Client: The target is hypoxanthine-guanine phosphoribosyltransferase from Gammaproteobacteria, an enzyme that salvages purine bases; the sequence may be only one domain of it. The binder is a 66-residue minibinder.
Target sequence: MVAIPAEIQQVMREAECLFSESQVERAIDNIAADISETMAEKNPIVFSVMNGGMVLTGKLVTKLGFPLEISYLHATRFRHDNNTKSPDIEWRAHPQQNLKGRTILIVDDIYDEGATLGAIVDHCKAEGVGEIHIAVLVDKQHDRKARPDIIPDYIGLQCEDRFVFGYGMDYKGYWRNAPGIYAVKEG
Starting binder: VDYDFSAAELRRLRRVFRRLARRFGLSDDDFRKVRRYMRELDRLAQREPNDAEEVVRLIEAFRELI

Backbone model:
Amino acid sequence: MVAIPAEIQQVMREAECLFSESQVERAIDNIAADISETMAEKNPIVFSVMNGGMVLTGKLVTKLGFPLEISYLHATRFRHDNNTKSPDIEWRAHPQQNLKGRTILIVDDIYDEGATLGAIVDHCKAEGVGEIHIAVLVDKQHDRKARPDIIPDYIGLQCEDRFVFGYGMDYKGYWRNAPGIYAVKEG
Amino acid sequence: VDYDFSAAELRRLRRVFRRLARRFGLSDDDFRKVRRYMRELDRLAQREPNDAEEVVRLIEAFRELI
Repeated sequence: MVAIPAEIQQVMREAECLFSESQVERAIDNIAADISETMAEKNPIVFSVMNGGMVLTGKLVTKLGFPLEISYLHATRFRHDNNTKSPDIEWRAHPQQNLKGRTILIVDDIYDEGATLGAIVDHCKAEGVGEIHIAVLVDKQHDRKARPDIIPDYIGLQCEDRFVFGYGMDYKGYWRNAPGIYAVKEG
Repeated sequence: VDYDFSAAELRRLRRVFRRLARRFGLSDDDFRKVRRYMRELDRLAQREPNDAEEVVRLIEAFRELI
């Protein structure tokens, strides 16, 4: 039997709750309403950015009362050997649909610095996508955005620049399932 | 202005700011300003009541950029 690391239990005991479950669920309802206003007639493919986007995607899609496809993608940063404008991207799970001419909705947990998100957007554009919409549960408030030109269409909550977990965001692989948004204690 | 903006109206306005900024091909510095204006719209949409005069000032500031 593999025990839960003591640090994982401690981080939750000490965490500050920034947004309660009810506040987050309300933010998700607002995102769903906004997406429905703009995308109901566009036959979109909803892509969950794994693993962080899994929770928001699951909570969101049953609130979208119109036809859509659901899929996922999983990409990680690759170490740069030649200083390109976008980081190299390694696909653990490729988009399985033909993107040419399609409308897509990319769903992720947080827009922090945005380098991986930027690379995903660039890849989808190179594949001939018609429209890209981006939904995130959290926009982290700081000036370190790697892609200033990338601004999500739908944002649930504006969050201060702290280490946060819950609703898909993890602490060392744990607490993506926390029912709220929590910040790691600062000393 | 004797007019309250609903949270939904402010979120729609944020999307208008985003769409127009992308259409006009703004500089990186101007995009940073638009991002700042959009963050403030999001904060105003989260508060009740919001400051309608601040919303109008954000609209005017955005119009000066495009």
What does the site look like?

Consultant: It combines three surfaces. A target helix presents N30, D34, E37 and T38, so it is largely acidic. A loop from R147 to G156 offers nonpolar I151, P152 and I155 beside acidic D149 and D153, along with exposed backbone. Nearby lie polar Q141 and Q158, and basic K145. The binder's first helix starts with R11, R12 and R15 facing the acidic helix, R14 and R18 at the loop, and R22 near the target's K125. Its second helix covers the loop and Q158; its third makes no direct contact.

Client: How far can I trust the verdicts?

Consultant: The structures and every statement about binding come from computation, not from laboratory measurement. Whether any of these designs really binds is unknown.

Client: Take the first candidate, D2P, in the loop before helix 1. Does D2P weaken binding?

Consultant: No, predicted binding looks unaffected, so the reference stays as it is. D2 has no steady contact with the target, and neither does P2. R12 now also rests against the target's E37, but that brings no predicted gain. A position this far from the target probably has little direct say in binding.

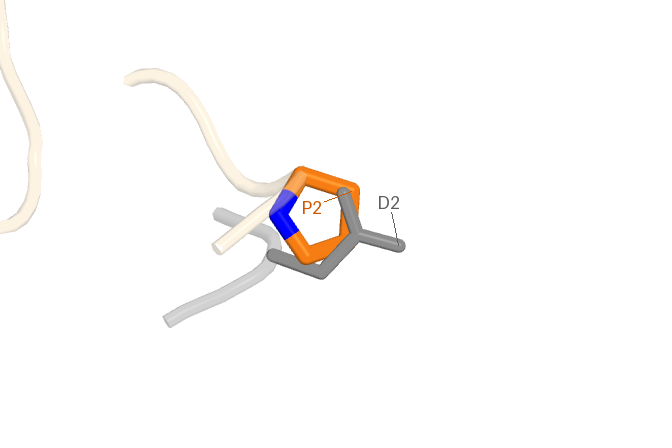
Close-up of D2P, with the old side chain in gray and the new one in orange; no target residue is near enough to be drawn. Dashes in these pictures mark polar contacts in a single prediction; a bond that most other predictions lack is treated as absent in the text.

Client: Now R22K, near the end of helix 1. Would the R22K variant bind the target less well than the reference?

Consultant: No, it is predicted to bind better, and K22 is carried forward. R22 sits close to the target's K125, positive against positive. K22 keeps the charge but is modelled without that clash, or any other steady contact. Relief from repulsion is a plausible reason, even though R35 loses a hydrogen bond to the backbone of I150.

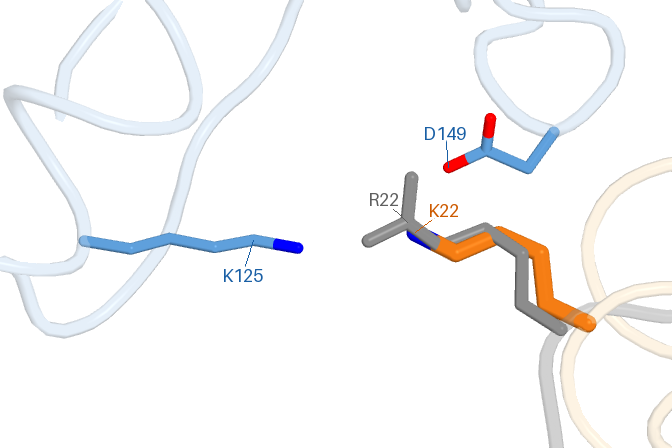
Close-up of R22K, with the target's K125 and D149.

Client: Next is L58R, in helix 3. Does the L58R variant enhance binding of the binder to the target?

Consultant: No, it reduces predicted binding by a wide margin, and L58 stays. L58 doesn't touch the target, and the model can't place the R58 variant reliably, so there are no new contacts to compare. One possible reason is that this leucine supports the binder's own fold, where a charged side chain would fit poorly.

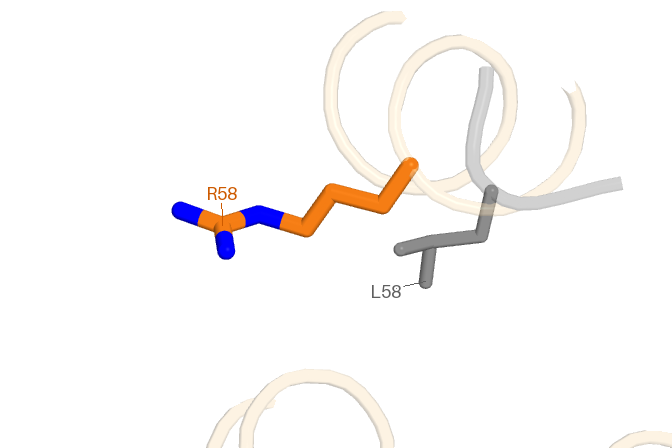
Close-up of L58R, with no target residue near enough to be drawn.

Client: R18V is in the middle of helix 1, facing the loop. Does R18V weaken binding?

Consultant: No, it is predicted to strengthen it, and V18 joins the reference. R18 forms a salt bridge with the target's D153, hydrogen-bonds to the backbone of I151 and lies against both residues. V18 keeps only the contact with I151. Meanwhile K22 picks up a salt bridge with D153, and V34 replaces M38 against I151. A nonpolar side chain probably suits I151 better, while K22 supplies the charge for D153.

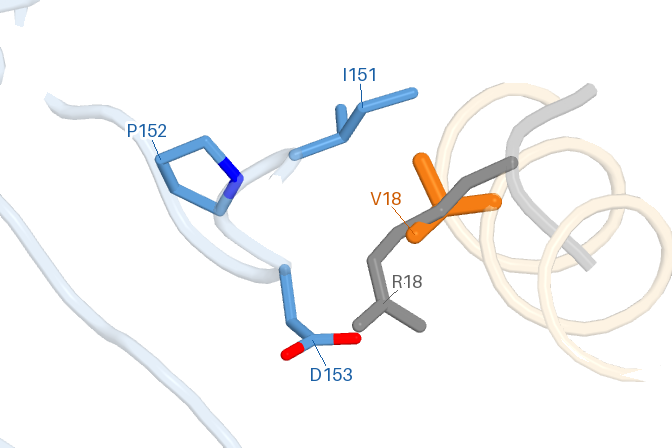
Close-up of R18V, with the target's I151, P152 and D153.

Client: The next candidate carries two mutations: R39N in helix 2 and P49D in the loop before helix 3. Would the R39N, P49D variant bind the target less well than the reference?

Consultant: No, it is predicted to bind better, and both mutations are kept. In the current reference, R39 rests against the target's Q141 and Q158. N39 is shorter and only grazes D139 and Q158. Position 49 has no steady contact before or after, and R14 loses a hydrogen bond to the backbone of D153. The contacts therefore don't explain the gain, and the two mutations can't be credited separately.

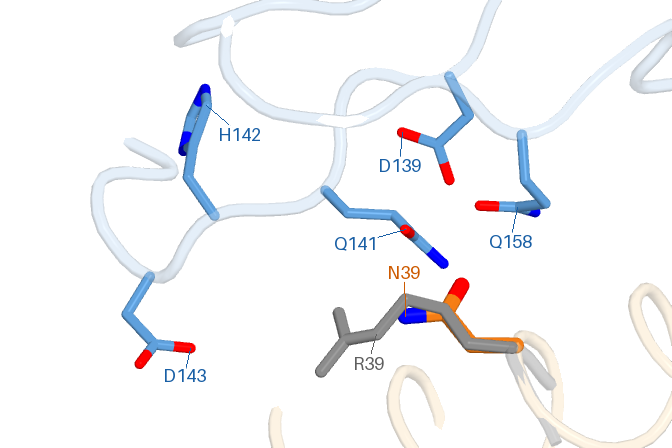
Close-up of R39N, with the target's D139, Q141, H142, D143 and Q158.

Client: Back to helix 1 for V18L. Does the V18L variant enhance binding of the binder to the target?

Consultant: Yes, predicted binding improves, and L18 is carried forward. V18 touches only I151; the larger L18 reaches both I151 and D153. R14 regains its hydrogen bond to the D153 backbone, and R35 now lies against I151 and bonds to the backbone of H142. K22 loses its salt bridge with D153, so the changes aren't all favorable. The likeliest reason is that leucine's extra bulk covers more of this nonpolar patch.

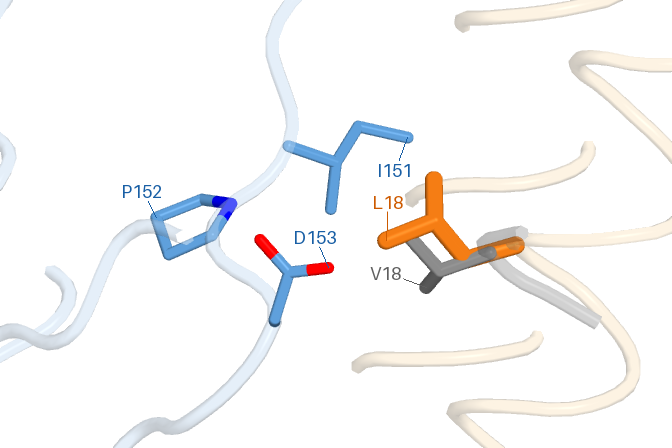
Close-up of V18L, with the target's I151, P152 and D153.

Client: Three mutations together now: R11F in helix 1, R43A in helix 2 and D51E near the start of helix 3. Does this combination weaken binding?

Consultant: Yes, by a large predicted margin, so none is kept. R11 lies against the target's N30 and D34 and forms a salt bridge with D34. F11 still touches both but can't make the salt bridge. R43 rests on Q158, a contact A43 loses; position 51 touches nothing in either version. R15 also loses its contact with Y154. Losing a charge partner for D34 probably hurts, but the trial doesn't isolate any one mutation.

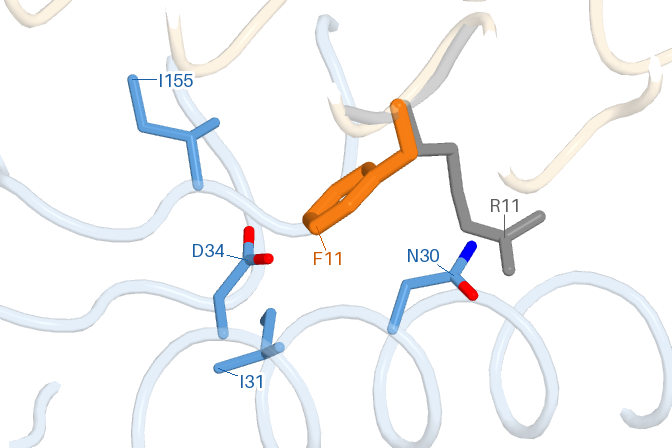
Close-up of R11F, with the old binder laid onto the new pose and the target's N30, I31, D34 and I155.

Client: A8Q sits one turn before R11 and R12. Would the A8Q variant bind the target less well than the reference?

Consultant: No, about as well by prediction, so A8 stays for now. A8 doesn't touch the target, while Q8 just reaches E37. R35 loses its hydrogen bond to the H142 backbone. A polar side chain is compatible with acidic E37, but so light a contact probably adds little.

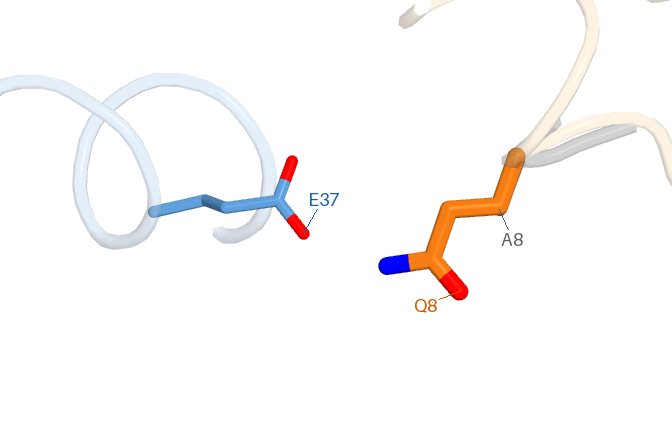
Close-up of A8Q, with the target's E37.

Client: Another triple: R12H in helix 1, with D28P and R43D in helix 2. Does this variant enhance binding of the binder to the target?

Consultant: No, it reduces predicted binding, and all three are dropped. R12 has a salt bridge with the target's E37; H12 only brushes it. D28 lies against P148, close to like-charged D149; P28 removes the charge but barely meets P148. D43 has a weaker contact with Q158 than R43 has, and N39 loses a hydrogen bond to Q158. The weakened pairing with E37 is a likely contributor, though the three effects can't be separated.

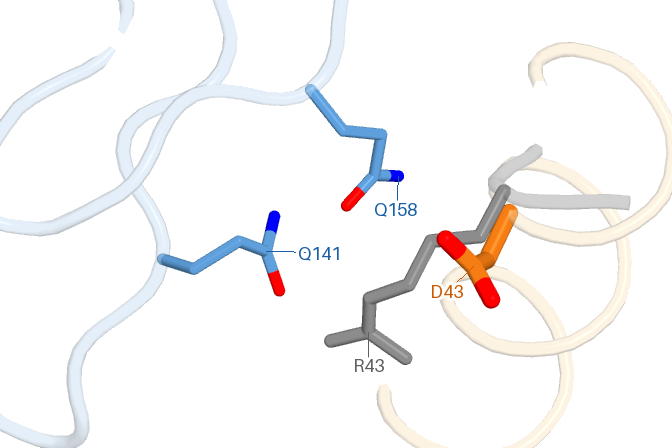
Close-up of R43D, with the target's Q141 and Q158.

Client: This candidate tries A8Q again, now with M38V and D42S in helix 2. Does the combination weaken binding?

Consultant: No, it is predicted to strengthen it, and all three mutations enter the reference. Q8 now hydrogen-bonds to the target's E37. V38 only skims I151, where M38 had a fuller contact, but V34 moves onto I151. S42 still rests on Q158 without D42's hydrogen bond, and K22 recovers its salt bridge with D153. A8Q alone made no difference against this same reference, so the gain needs M38V, D42S or the combination. Which one matters is unresolved.

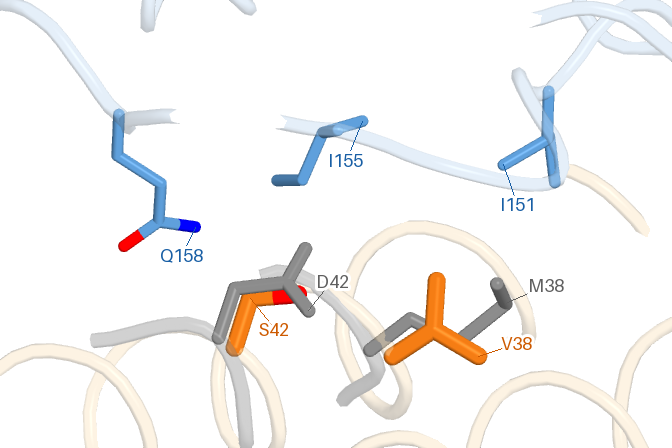
Close-up of D42S and M38V, with the target's I151, I155 and Q158.

Client: Consider N50L, in the loop between helices 2 and 3. Would the N50L variant bind the target less well than the reference?

Consultant: Yes, less well by prediction, so N50 stays. Neither N50 nor L50 has a steady contact with the target. Elsewhere, R14 gains a contact with I155, while R35 comes close to like-charged K145. These distant shifts don't clearly explain the loss.

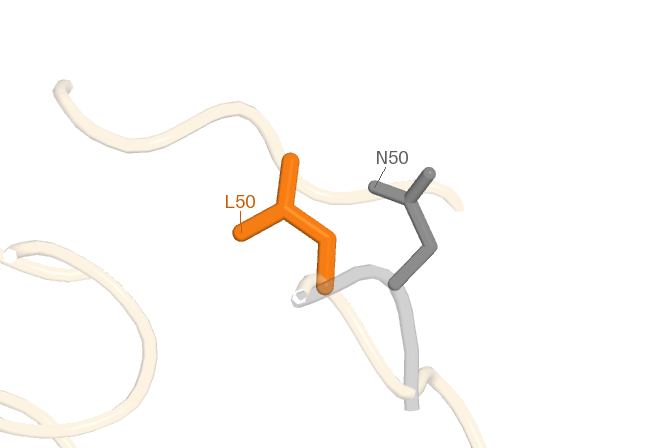
Close-up of N50L, with no target residue near enough to be drawn.

Client: And E64A, near the end of helix 3? Does the E64A variant enhance binding of the binder to the target?

Consultant: No, predicted binding is essentially unaltered, and E64 is retained. Neither side chain touches the target, and no other contact changes. Removing a charge this far from the interface seems to matter little.

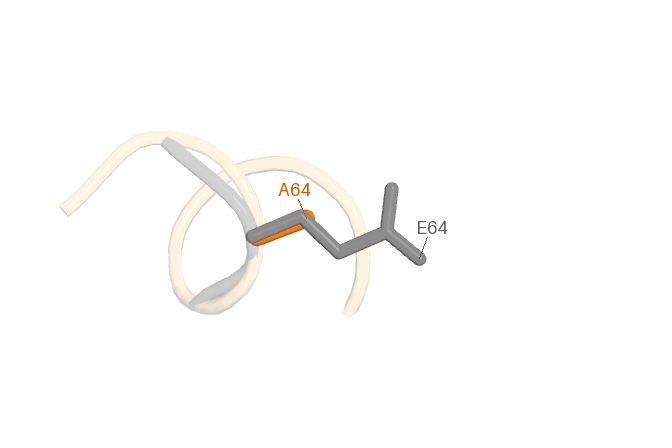
Close-up of E64A, with no target residue near enough to be drawn.

Client: R35K keeps the positive charge in the middle of helix 2. Does R35K weaken binding?

Consultant: Yes, it is predicted to, so R35 stays. R35 lies across the target's K145 and I151. K35 keeps I151 and gains a hydrogen bond to the backbone of P148, but gives up K145. Around it, F31 moves from P148 to I151, and D28 also leaves P148. Since the charge is unchanged, arginine's larger, flatter end group probably covers this surface better.

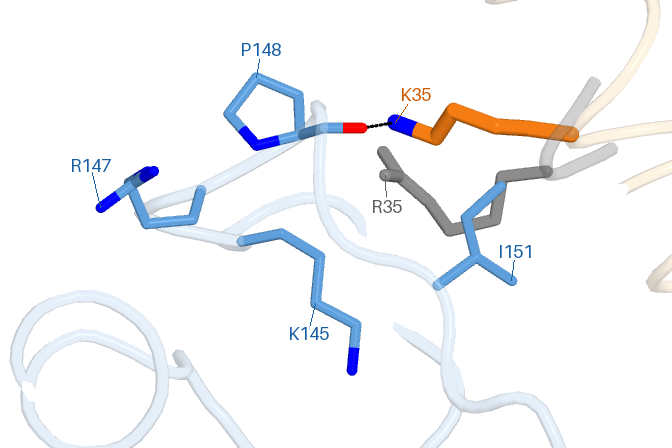
Close-up of R35K, with the target's K145, R147, P148 and I151.

Client: Two isoleucines next: L18I in helix 1 and V38I in helix 2. Would the L18I, V38I variant bind the target less well than the reference?

Consultant: Yes, less well by prediction, and neither is kept. I18 still touches I151, and I38 meets it more fully than V38 does. However, V34 loses I151, and R14 trades its hydrogen bonds to the backbones of P152 and D153 for one to I155. More contact at position 38 evidently isn't enough. Perhaps the branched side chains fit this crowded patch less well, but the pair can't be untangled.

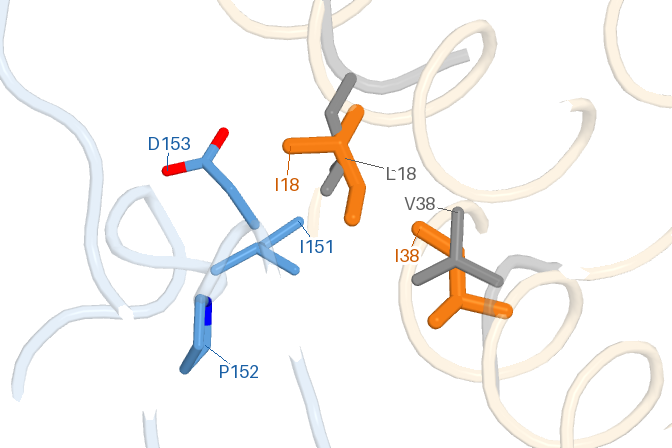
Close-up of L18I and V38I, with the target's I151, P152 and D153.

Client: Finally, A7I in helix 1 with A61L in helix 3. Does this variant enhance binding of the binder to the target?

Consultant: No, predicted binding is about the same, so both alanines stay. None of the four side chains meets the target. R11 gains a hydrogen bond to the backbone of I155, and R14 a contact with I155, yet neither brings a predicted advantage. Added nonpolar bulk away from the interface seems to be tolerated here, not useful.

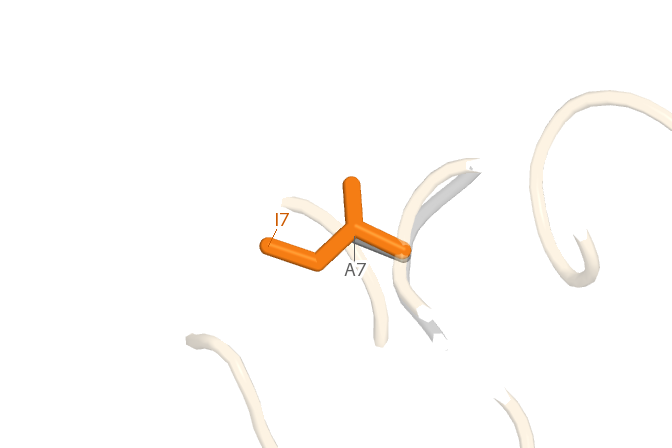
Close-up of A7I, with no target residue near enough to be drawn.

Client: Which design comes out on top?

Consultant: The one carrying A8Q, R18L, R22K, M38V, R39N, D42S and P49D. It is predicted to bind far better than the starting design, with a confidently modelled interface.
Final binder: VDYDFSAQELRRLRRVFLRLAKRFGLSDDDFRKVRRYVNELSRLAQREDNDAEEVVRLIEAFRELI

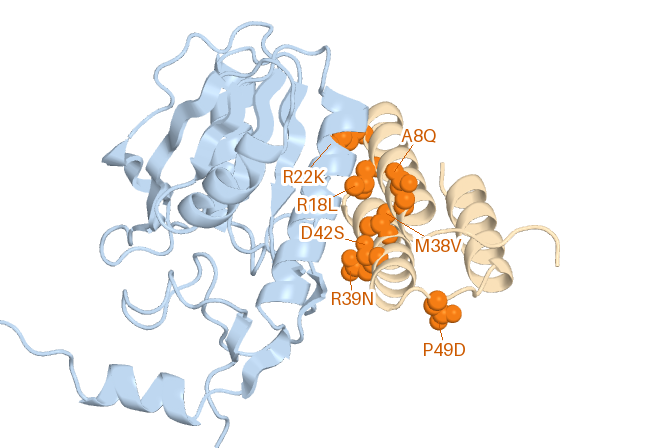
The whole final complex, with the target in pale blue, the binder in pale orange and the side chains that differ from the start as orange spheres.

Client: So what does this target want from a binder?

Consultant: The predictions favor positive side chains against the acidic helix: R11 for D34, R12 for E37, and R15 for both. Replacing R11 or R12 appears only in losing combinations, so that advice is likely but not isolated. Q8 can add a polar contact with E37, though it doesn't help alone.

At the I151 patch, position 18 wants a nonpolar side chain: valine is favored over arginine, and leucine over valine. K22 is favored over R22, away from K125 and able to pair with D153. R14 holds the loop's backbone, while R35 is favored over lysine beside K145 and I151.

Around Q158, N39 and S42 belong to successful combinations, and R43 was replaced only in losing ones, so their separate worth is uncertain. In the final model, N39 hydrogen-bonds to Q141, and the backbones of N39 and R43 both bond to Q158. V38 is likewise supported only as part of a combination.

Avoid giving up positive charge opposite D34 and E37, crowding positive charge against K125, or assuming that more contacts mean better binding. Treat L58 and N50 with care too: changing either is predicted to hurt, although neither touches the target.